Researcher: The site on this MazG nucleotide pyrophosphohydrolase family protein from Rhizobiaceae mixes exposed leucines and a tryptophan with acidic and basic side chains. How does an antibody Fv cover the greasy patches while satisfying the charges beside them?

The target is: MSTISLRDLAAPECEALLEKLALTLERNADWAATEGDDELEALMRVVGSGILSVAHDLAAADIFLVEDVAARAVSLITTFHVKYPHYPIGPNLH

The starting Fv is: VH: QITLKESGPTLVKPTQTLTLTCTVSGFSVSTRFVHWIRQPPGKALEWLGVIFDTGLTSYNAAFMSRLTITKDNSKNQVVLTMNNMDPVDTATYYCARLAGSRSSSFYWGQGTLVTVSS VL: DIQMTQSPSSLSASVGDRVTITCKASQDIDAFLAWYQQKPGKAPKLLIYDASNRATGVPDRFSGSGYGTDFTFTISSLQPEDIATYFCQQDDDVPFTFGQGTKLEIK

Computed backbone of the complex, before any changes:
């Protein structure tokens, strides 16, 4: 895992990271759908939409909110990987 | 069944603006992301950008000065606009959606060849 | 951006030959690499995902291997219907990037 804190990133870099998390959640949600796992699919899509809403406001956003939504996304991606270990972990998220 | 279909002009002149429409079915653009990818003849595919379910966009830096992606949720359509076309922009343009299935990394549209020439 | 360097750019082989194509990524992409087959006028068709897994319905003569930066795609016994362009894609990070392709021809 990277040791770089989100609070150390410039706003465009942080926005790019949040967008990468959203893309990862979408890919994982599509996989969950093929497994018939509707609850995990829906949760990952809701979290992905929430991340994108925060990413838009990031230039003026509260850094603690940003870190909280990123942590929720990472936790959910981890949960998905535990459940579907043959699907690769998303990008190096830290 | 998920399908995507590109439509728009197949011939544009240098300096003109290209507008392509992606019409999708089997999913909603209000809840899924749509990507644009192009392939110049005999060359590698190039990822242009994505429009998120929120309407936010992310563009490949090489194209971002000329590229706009928008959508209309009620029509289930995504629109690519690329300004100041040049003959090097001649390519097949695809819209696509990420797939988490083992059969495809993207659900691809059929593609539309756009030729840029005098 | 992650650069994908594919070789060779073209290859001529006989039916029954073993064909090997390589891709190198400019940075570590773990196993986030796919191989596609593309015939003229058609959208790409996924053959291999996650570097080494065959997509549904893909014959077992197609295989992939690699991890990190160096990846290999193999057709164990070339068939006439395998005439196409083959290319790799990394899906680790945006912008998603693609190898320039290998045009495969039958002698």
């Amino acid at each position: 895992m990277s040791t770089i804190s989100l609070r150390d990133l410039a706003a465009p870099e942080c926005e790019a990271l949040l967008e990468k998390l959203a893309l990862t959640l979408e890919r994982n949600a599509d996989w969950a759908a093929t497994e018939g796992d509707d609850e995990l699919e829906a949760l990952m899509r809701v979290v992905g939409s929430g991340i994108l809403s925060v990413a838009h406001d990031l230039a003026a956003a509260d850094i603690f909110l940003v870190e909280d939504v990123a942590a929720r996304a990472v936790s959910l991606i981890t949960t998905f990987h535990v459940k579907y270990p043959h699907y690769p972990i998303g990008p190096n998220l830290h | 069944q998920i399908t995507l279909k590109e439509s728009g002009p197949t011939l544009v002149k240098p300096t003109q603006t290209l507008t392509l429409t992606c019409t999708v079915s089997g999913f909603s653009v209000s809840t899924r992301f749509v990507h644009w990818i192009r392939q110049p003849p005999g060359k590698a595919l190039e990822w242009l950008g994505v429009i998120f379910d929120t309407g936010l966009t992310s563009y490949n830096a090489a194209f971002m000065s000329r590229l706009t992606i928008t959508k209309d949720n009620s029509k289930n359509q995504v629109v690519l606009t690329m300004n100041n076309m040049d003959p090097v922009d001649t390519a097949t343009y695809y819209c696509a959606r990420l797939a988490g299935s083992r059969s495809s990394s993207f659900y691809w549209g059929q593609g539309t060849l756009v030729t840029v020439s005098s | 951006d992650i650069q994908m360097t594919q070789s060779p750019s073209s290859l001529s082989a006989s039916v029954g030959d073993r064909v090997t194509i390589t891709c190198k990524a400019s940075q570590d992409i773990d196993a986030f690499l796919a191989w596609y087959q593309q015939k003229p006028g058609k959208a790409p068709k996924l053959l291999i995902y996650d570097a080494s897994n065959r997509a549904t319905g893909v014959p077992d003569r197609f295989s992939g291997s690699g991890y990190g930066t160096d990846f290999t795609f193999t057709i164990s016994s070339l068939q006439p219907e395998d005439i196409a362009t083959y290319f790799c894609q990394q899906d680790d990070d945006v912008p998603f990037t693609f190898g320039q392709g290998t045009k495969l021809e039958i002698k």

Modeller: All structures here are computed, and every statement about binding is a prediction drawn from a modelled interface, not a measurement. Numbering is sequential along each chain. Binder residues are labelled heavy or light; all others are the target's.

Initially, heavy F33 and heavy F52 cover target L23, while heavy R32 and heavy R97 pair with target D30. Light D91 pairs with target R27, and light F32 rests against loop residue P88.

Researcher: What does heavy R32→G/heavy F52→N do?

Modeller: It ranks far lower than the start. Heavy R32 forms salt bridges with target D30 and E41, and heavy F52 lies against E19, L23 and L52. Losing the charge, the ring or both could be responsible, but the variant has no reliable pose to inspect.

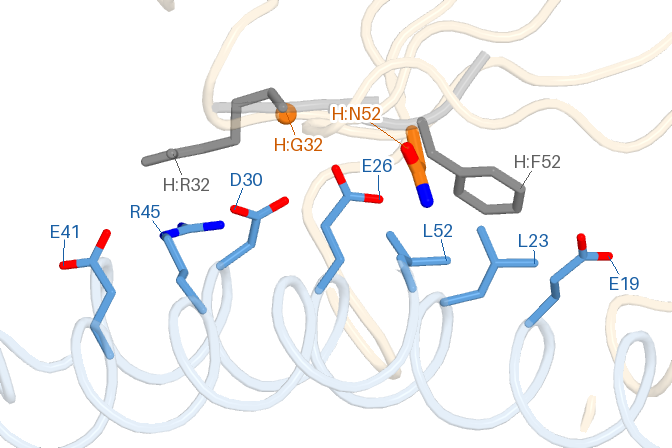
Heavy R32→G/heavy F52→N is overlaid on the earlier pose, with old side chains gray, new ones orange, and target residues including L23, D30 and E41 blue. In every panel, a dashed line is a polar contact in that particular model; a bond that most other predictions lack is treated as absent in the text.

Researcher: And heavy T54→I/heavy S101→M?

Modeller: The ranking hardly changes, so the start remains the current lead. Isoleucine extends threonine's contact with target L52 to S49 and S53, while methionine gives up serine's faint touch on W31 and T34. Heavy A99 gains contact with E26, but heavy R32 loses its bridge to D30. The gains and losses may cancel.

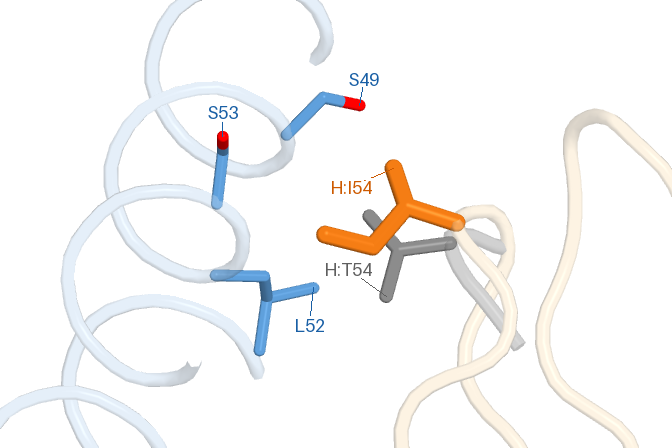
Heavy T54→I appears beside target S49, L52 and S53.

Researcher: How does heavy D53→Y/heavy R97→G fare?

Modeller: The modelled interface deteriorates sharply. The mutations remove an aspartate that hydrogen-bonds to target S49 and an arginine that pairs with D30. Tyrosine might also crowd the site, though its placement is uncertain.

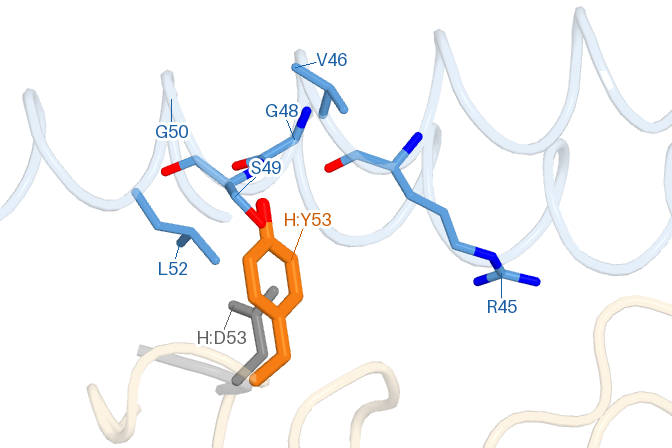
Heavy D53→Y is overlaid on the earlier pose near target R45, S49 and L52.

Researcher: What about heavy D53→E/heavy G100→A?

Modeller: This is predicted to bind much more weakly, with no dependable pose. Glutamate keeps the charge but may be too long for the bond to target S49. Alanine adds a methyl where glycine skims R27, D30 and Y87. The trial cannot separate these effects.

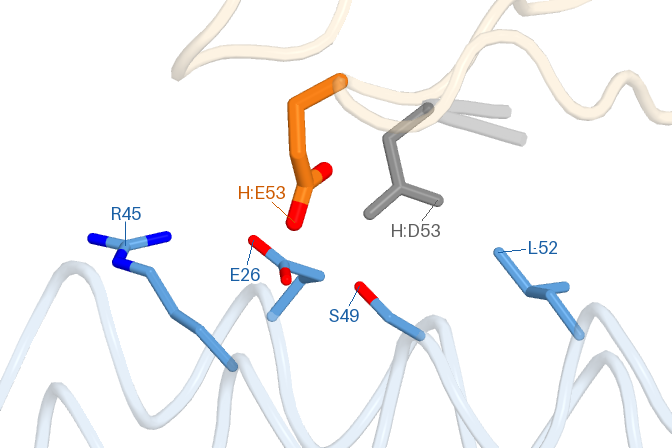
Heavy D53→E is shown with target E26, R45, S49 and L52.

Researcher: What happens with heavy F52→P/light F32→S?

Modeller: It ranks far lower and cannot be placed reliably. The heavy ring over target L23 and L52 goes, as does the light ring against P88. Lost nonpolar contact is a plausible cause, and proline may also distort the heavy loop.

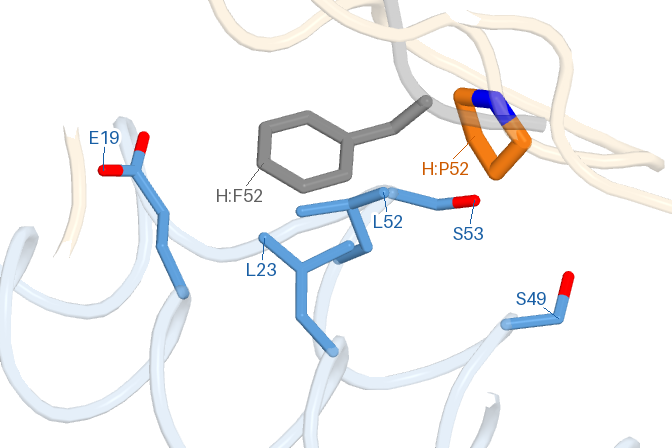
Heavy F52→P appears with target E19, L23 and L52.

Researcher: And heavy F33→N/heavy D53→I?

Modeller: The pair is predicted to impair binding severely. Heavy F33 lies against target L23 and E26, with a backbone hydrogen bond to E26. Asparagine offers less nonpolar surface, and isoleucine's side chain cannot replace aspartate's bond to S49. The new contacts are unresolved.

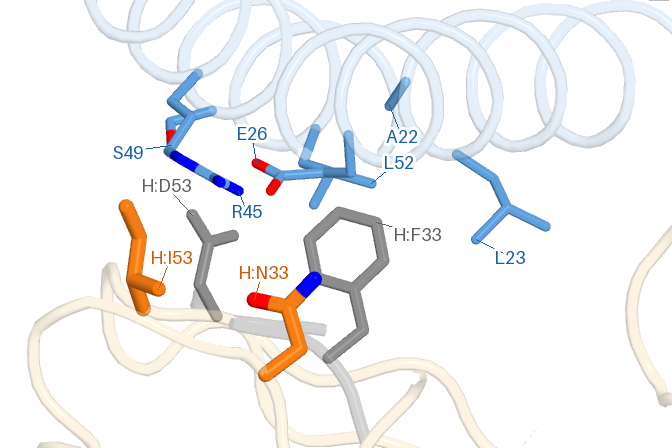
Heavy F33→N/heavy D53→I is drawn with target L23, E26 and S49.

Researcher: What does light F32→L/light D91→M give?

Modeller: A much lower rank, without a settled pose. Leucine stays hydrophobic but lacks the flat ring that meets target P88. Light D91 holds R27 through a salt bridge and a backbone hydrogen bond, so neutral methionine may leave that charge unpaired.

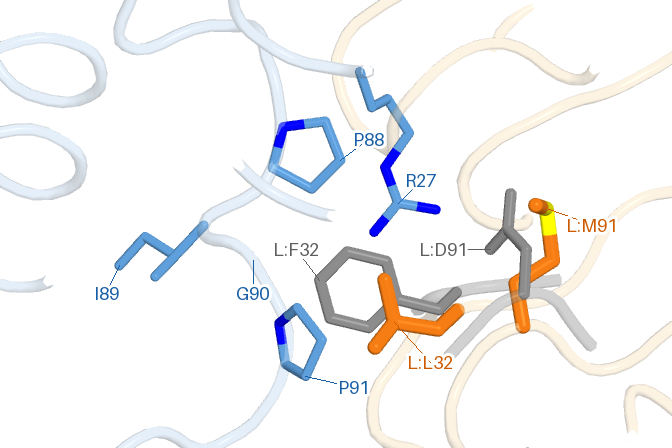
Light F32→L/light D91→M is overlaid on the earlier pose beside target R27 and P88 through P91.

Researcher: How about heavy R32→K/light F32→E?

Modeller: Predicted binding is far weaker, and the pose is uncertain. Lysine stays positive but may not span target D30 and E41 as arginine does. Glutamate puts a charge where a ring meets nonpolar P88. Either could be costly.

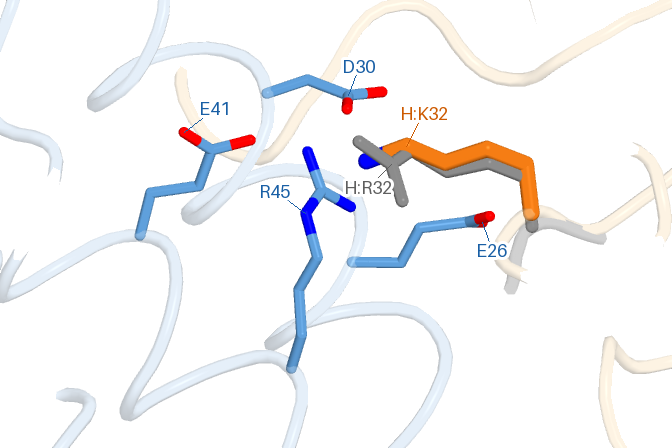
Heavy R32→K is overlaid on the earlier pose near target D30, E41 and R45.

Researcher: And heavy R32→D/heavy G100→A?

Modeller: It ranks about level with the current lead and is not kept. The binder adopts a different pose: aspartate lacks arginine's salt bridges and only grazes target I89, while alanine brushes P85 instead of R27, D30 and Y87. Such slight contacts do not explain the result, but neither mutation is ruled out in every setting.

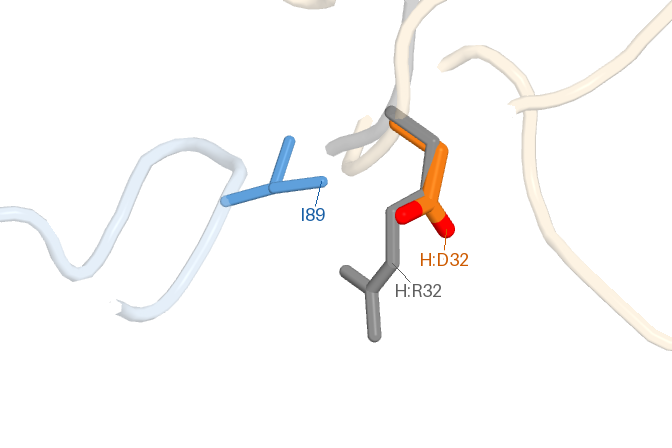
Heavy R32→D is shown near target I89, with the old binder overlaid on the new pose.

Researcher: What comes of light F32→M/light D91→W?

Modeller: The modelled interface deteriorates greatly, leaving no trustworthy pose. A flexible chain replaces the ring at target P88, and a bulky indole replaces R27's acidic partner. Poorer packing, lost charge pairing or crowding could contribute.

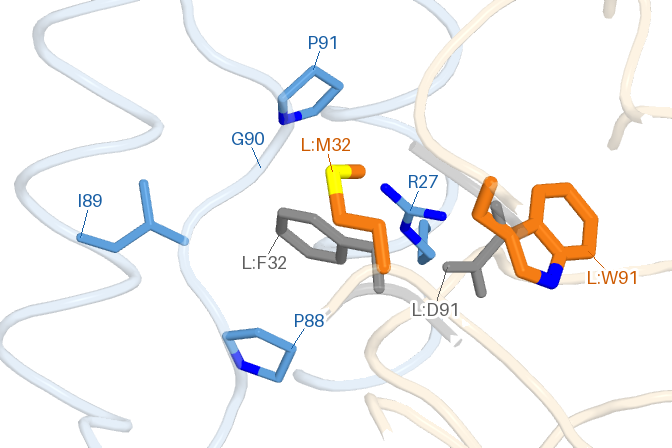
Light F32→M/light D91→W is overlaid on the earlier pose by target R27 and P88 through P91.

Researcher: What about heavy H35→F/heavy R102→F?

Modeller: That ranks far lower. Heavy H35 has no stable target contact, so any effect there may be indirect, through the antibody's own packing. Heavy R102 leans on target W31, which a ring could in principle also do. With the new pose unresolved, the contacts give no clear explanation.

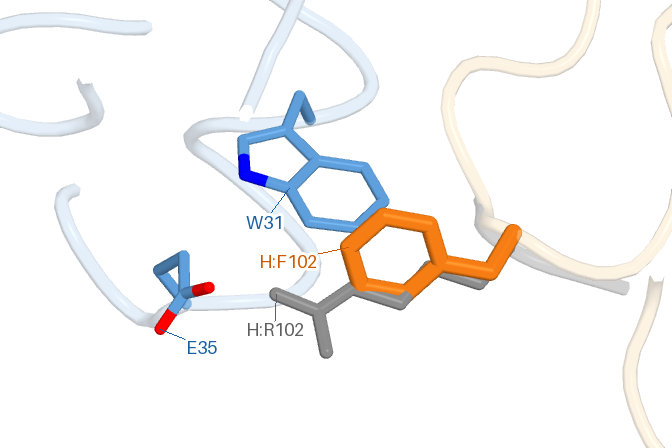
Heavy R102→F appears with target W31 and E35.

Researcher: And heavy R97→G alone?

Modeller: It is predicted to impair binding greatly. The salt bridge to target D30 is removed, and no convincing pose remains. This isolates heavy R97 as important, probably for its charge pairing. Its loss could also account for the earlier result alongside heavy D53→Y.

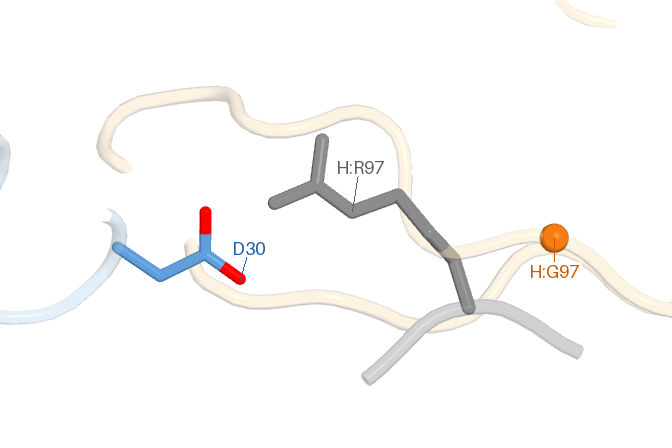
Heavy R97→G is shown with target D30.

Researcher: How does heavy A99→S/heavy R102→P compare?

Modeller: It ranks higher and becomes the current lead. Alanine only brushes target D30, whereas serine hydrogen-bonds to it. Proline keeps arginine's contact with W31 and adds T34. A small hydroxyl suits the carboxylate, and proline may steady the loop against the indole, but the credit cannot be divided.

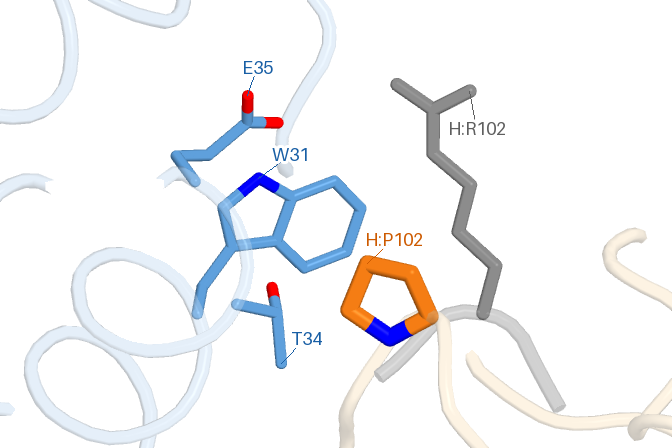
Heavy R102→P is drawn beside target W31, T34 and E35.

Researcher: On that lead, what does heavy F52→T do?

Modeller: The variant is predicted to bind far more weakly, and its placement is unclear. Threonine is probably too small to cover target E19, L23 and L52 as phenylalanine does. That fits the asparagine and proline variants, and here no other mutation shares the blame.

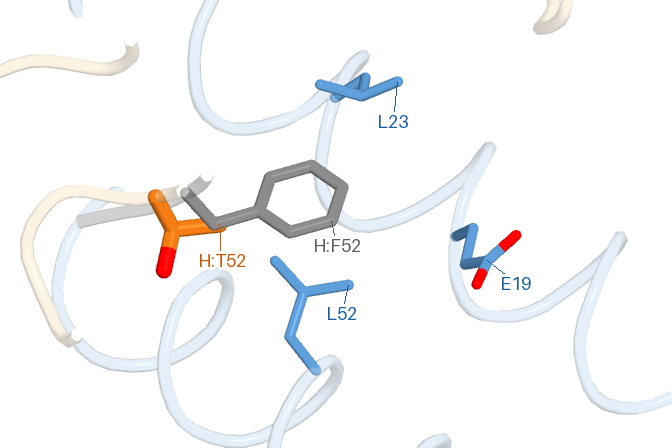
Heavy F52→T appears with target E19, L23 and L52.

Researcher: And heavy L56→H/heavy T57→A?

Modeller: The modelled interface improves, and both mutations carry forward. Histidine gives up leucine's contact with target L52, stays against target H56 and adds a hydrogen bond to E15. Alanine drops threonine's faint contact with E19. Heavy F52 and heavy T54 now also meet target H56, the latter with a hydrogen bond, while heavy T54 leaves S49 and light D92 loses a salt bridge to K20. A polar ring may suit this edge of the leucine patch, though neither mutation is tested alone.

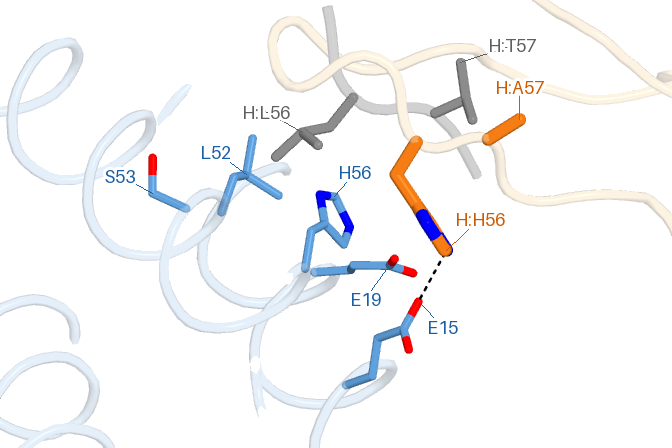
Heavy L56→H/heavy T57→A is shown with target E15, E19, L52 and H56.

Researcher: What does heavy S101→G do?

Modeller: It is predicted to bind more tightly and is kept. Serine rests against target D30, whereas glycine only skims R27 and W31, and the pose shifts. Heavy P102 now reaches D30. The heavy R32 bridge to E41 and heavy S99 bond to D30, both seen earlier, return, while heavy T54 loses its contacts with target H56. Glycine probably helps indirectly, by letting its neighbours settle.

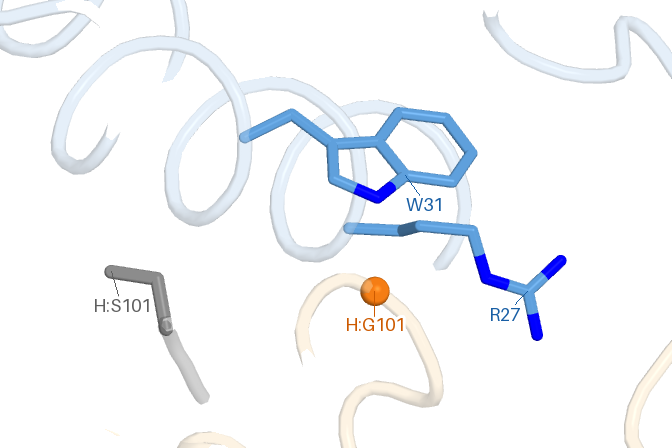
Heavy S101→G is shown near target R27 and W31, with the old binder overlaid on the new pose.

Researcher: Which design ranks highest overall?

Modeller: The one carrying heavy L56→H/T57→A/A99→S/S101→G/R102→P, with the light chain unchanged. It ranks far above the start, and its interface is confidently predicted.

Its sequence is: VH: QITLKESGPTLVKPTQTLTLTCTVSGFSVSTRFVHWIRQPPGKALEWLGVIFDTGHASYNAAFMSRLTITKDNSKNQVVLTMNNMDPVDTATYYCARLSGGPSSSFYWGQGTLVTVSS VL: DIQMTQSPSSLSASVGDRVTITCKASQDIDAFLAWYQQKPGKAPKLLIYDASNRATGVPDRFSGSGYGTDFTFTISSLQPEDIATYFCQQDDDVPFTFGQGTKLEIK

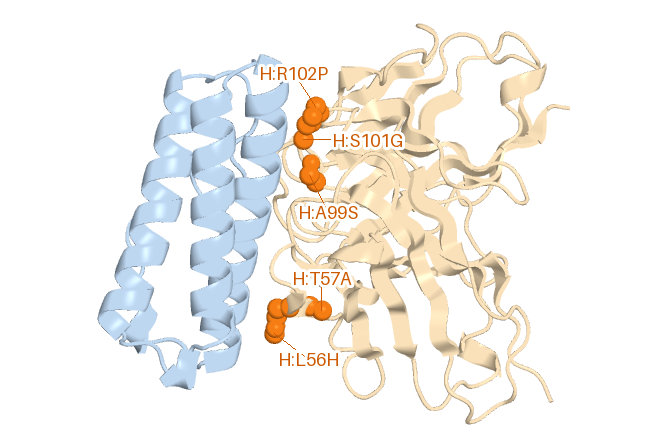
The whole final complex shows the target in pale blue, the binder in pale orange, and side chains differing from the start as orange spheres.

Researcher: What does this target want from a binder?

Modeller: The predictions favor aromatic cover for target L23 and L52, from heavy F52 and heavy F33, and a positive partner for D30, from heavy R97. Single mutations support heavy F52 and heavy R97 most directly.

Around them, the favored design has a small hydroxyl at heavy 99, glycine at heavy 101, proline against target W31 at heavy 102, and a polar ring reaching E15 at heavy 56. It retains heavy R32 for E41, heavy D53 for S49, light D91 for R27 and aromatic light F32 for the P88 loop. Apart from the glycine, these preferences rest on paired mutations.

The predictions argue against shrinking the interface aromatics or stripping heavy R97 of its side chain, and they give no reason to assume that a swap is safe because it preserves charge.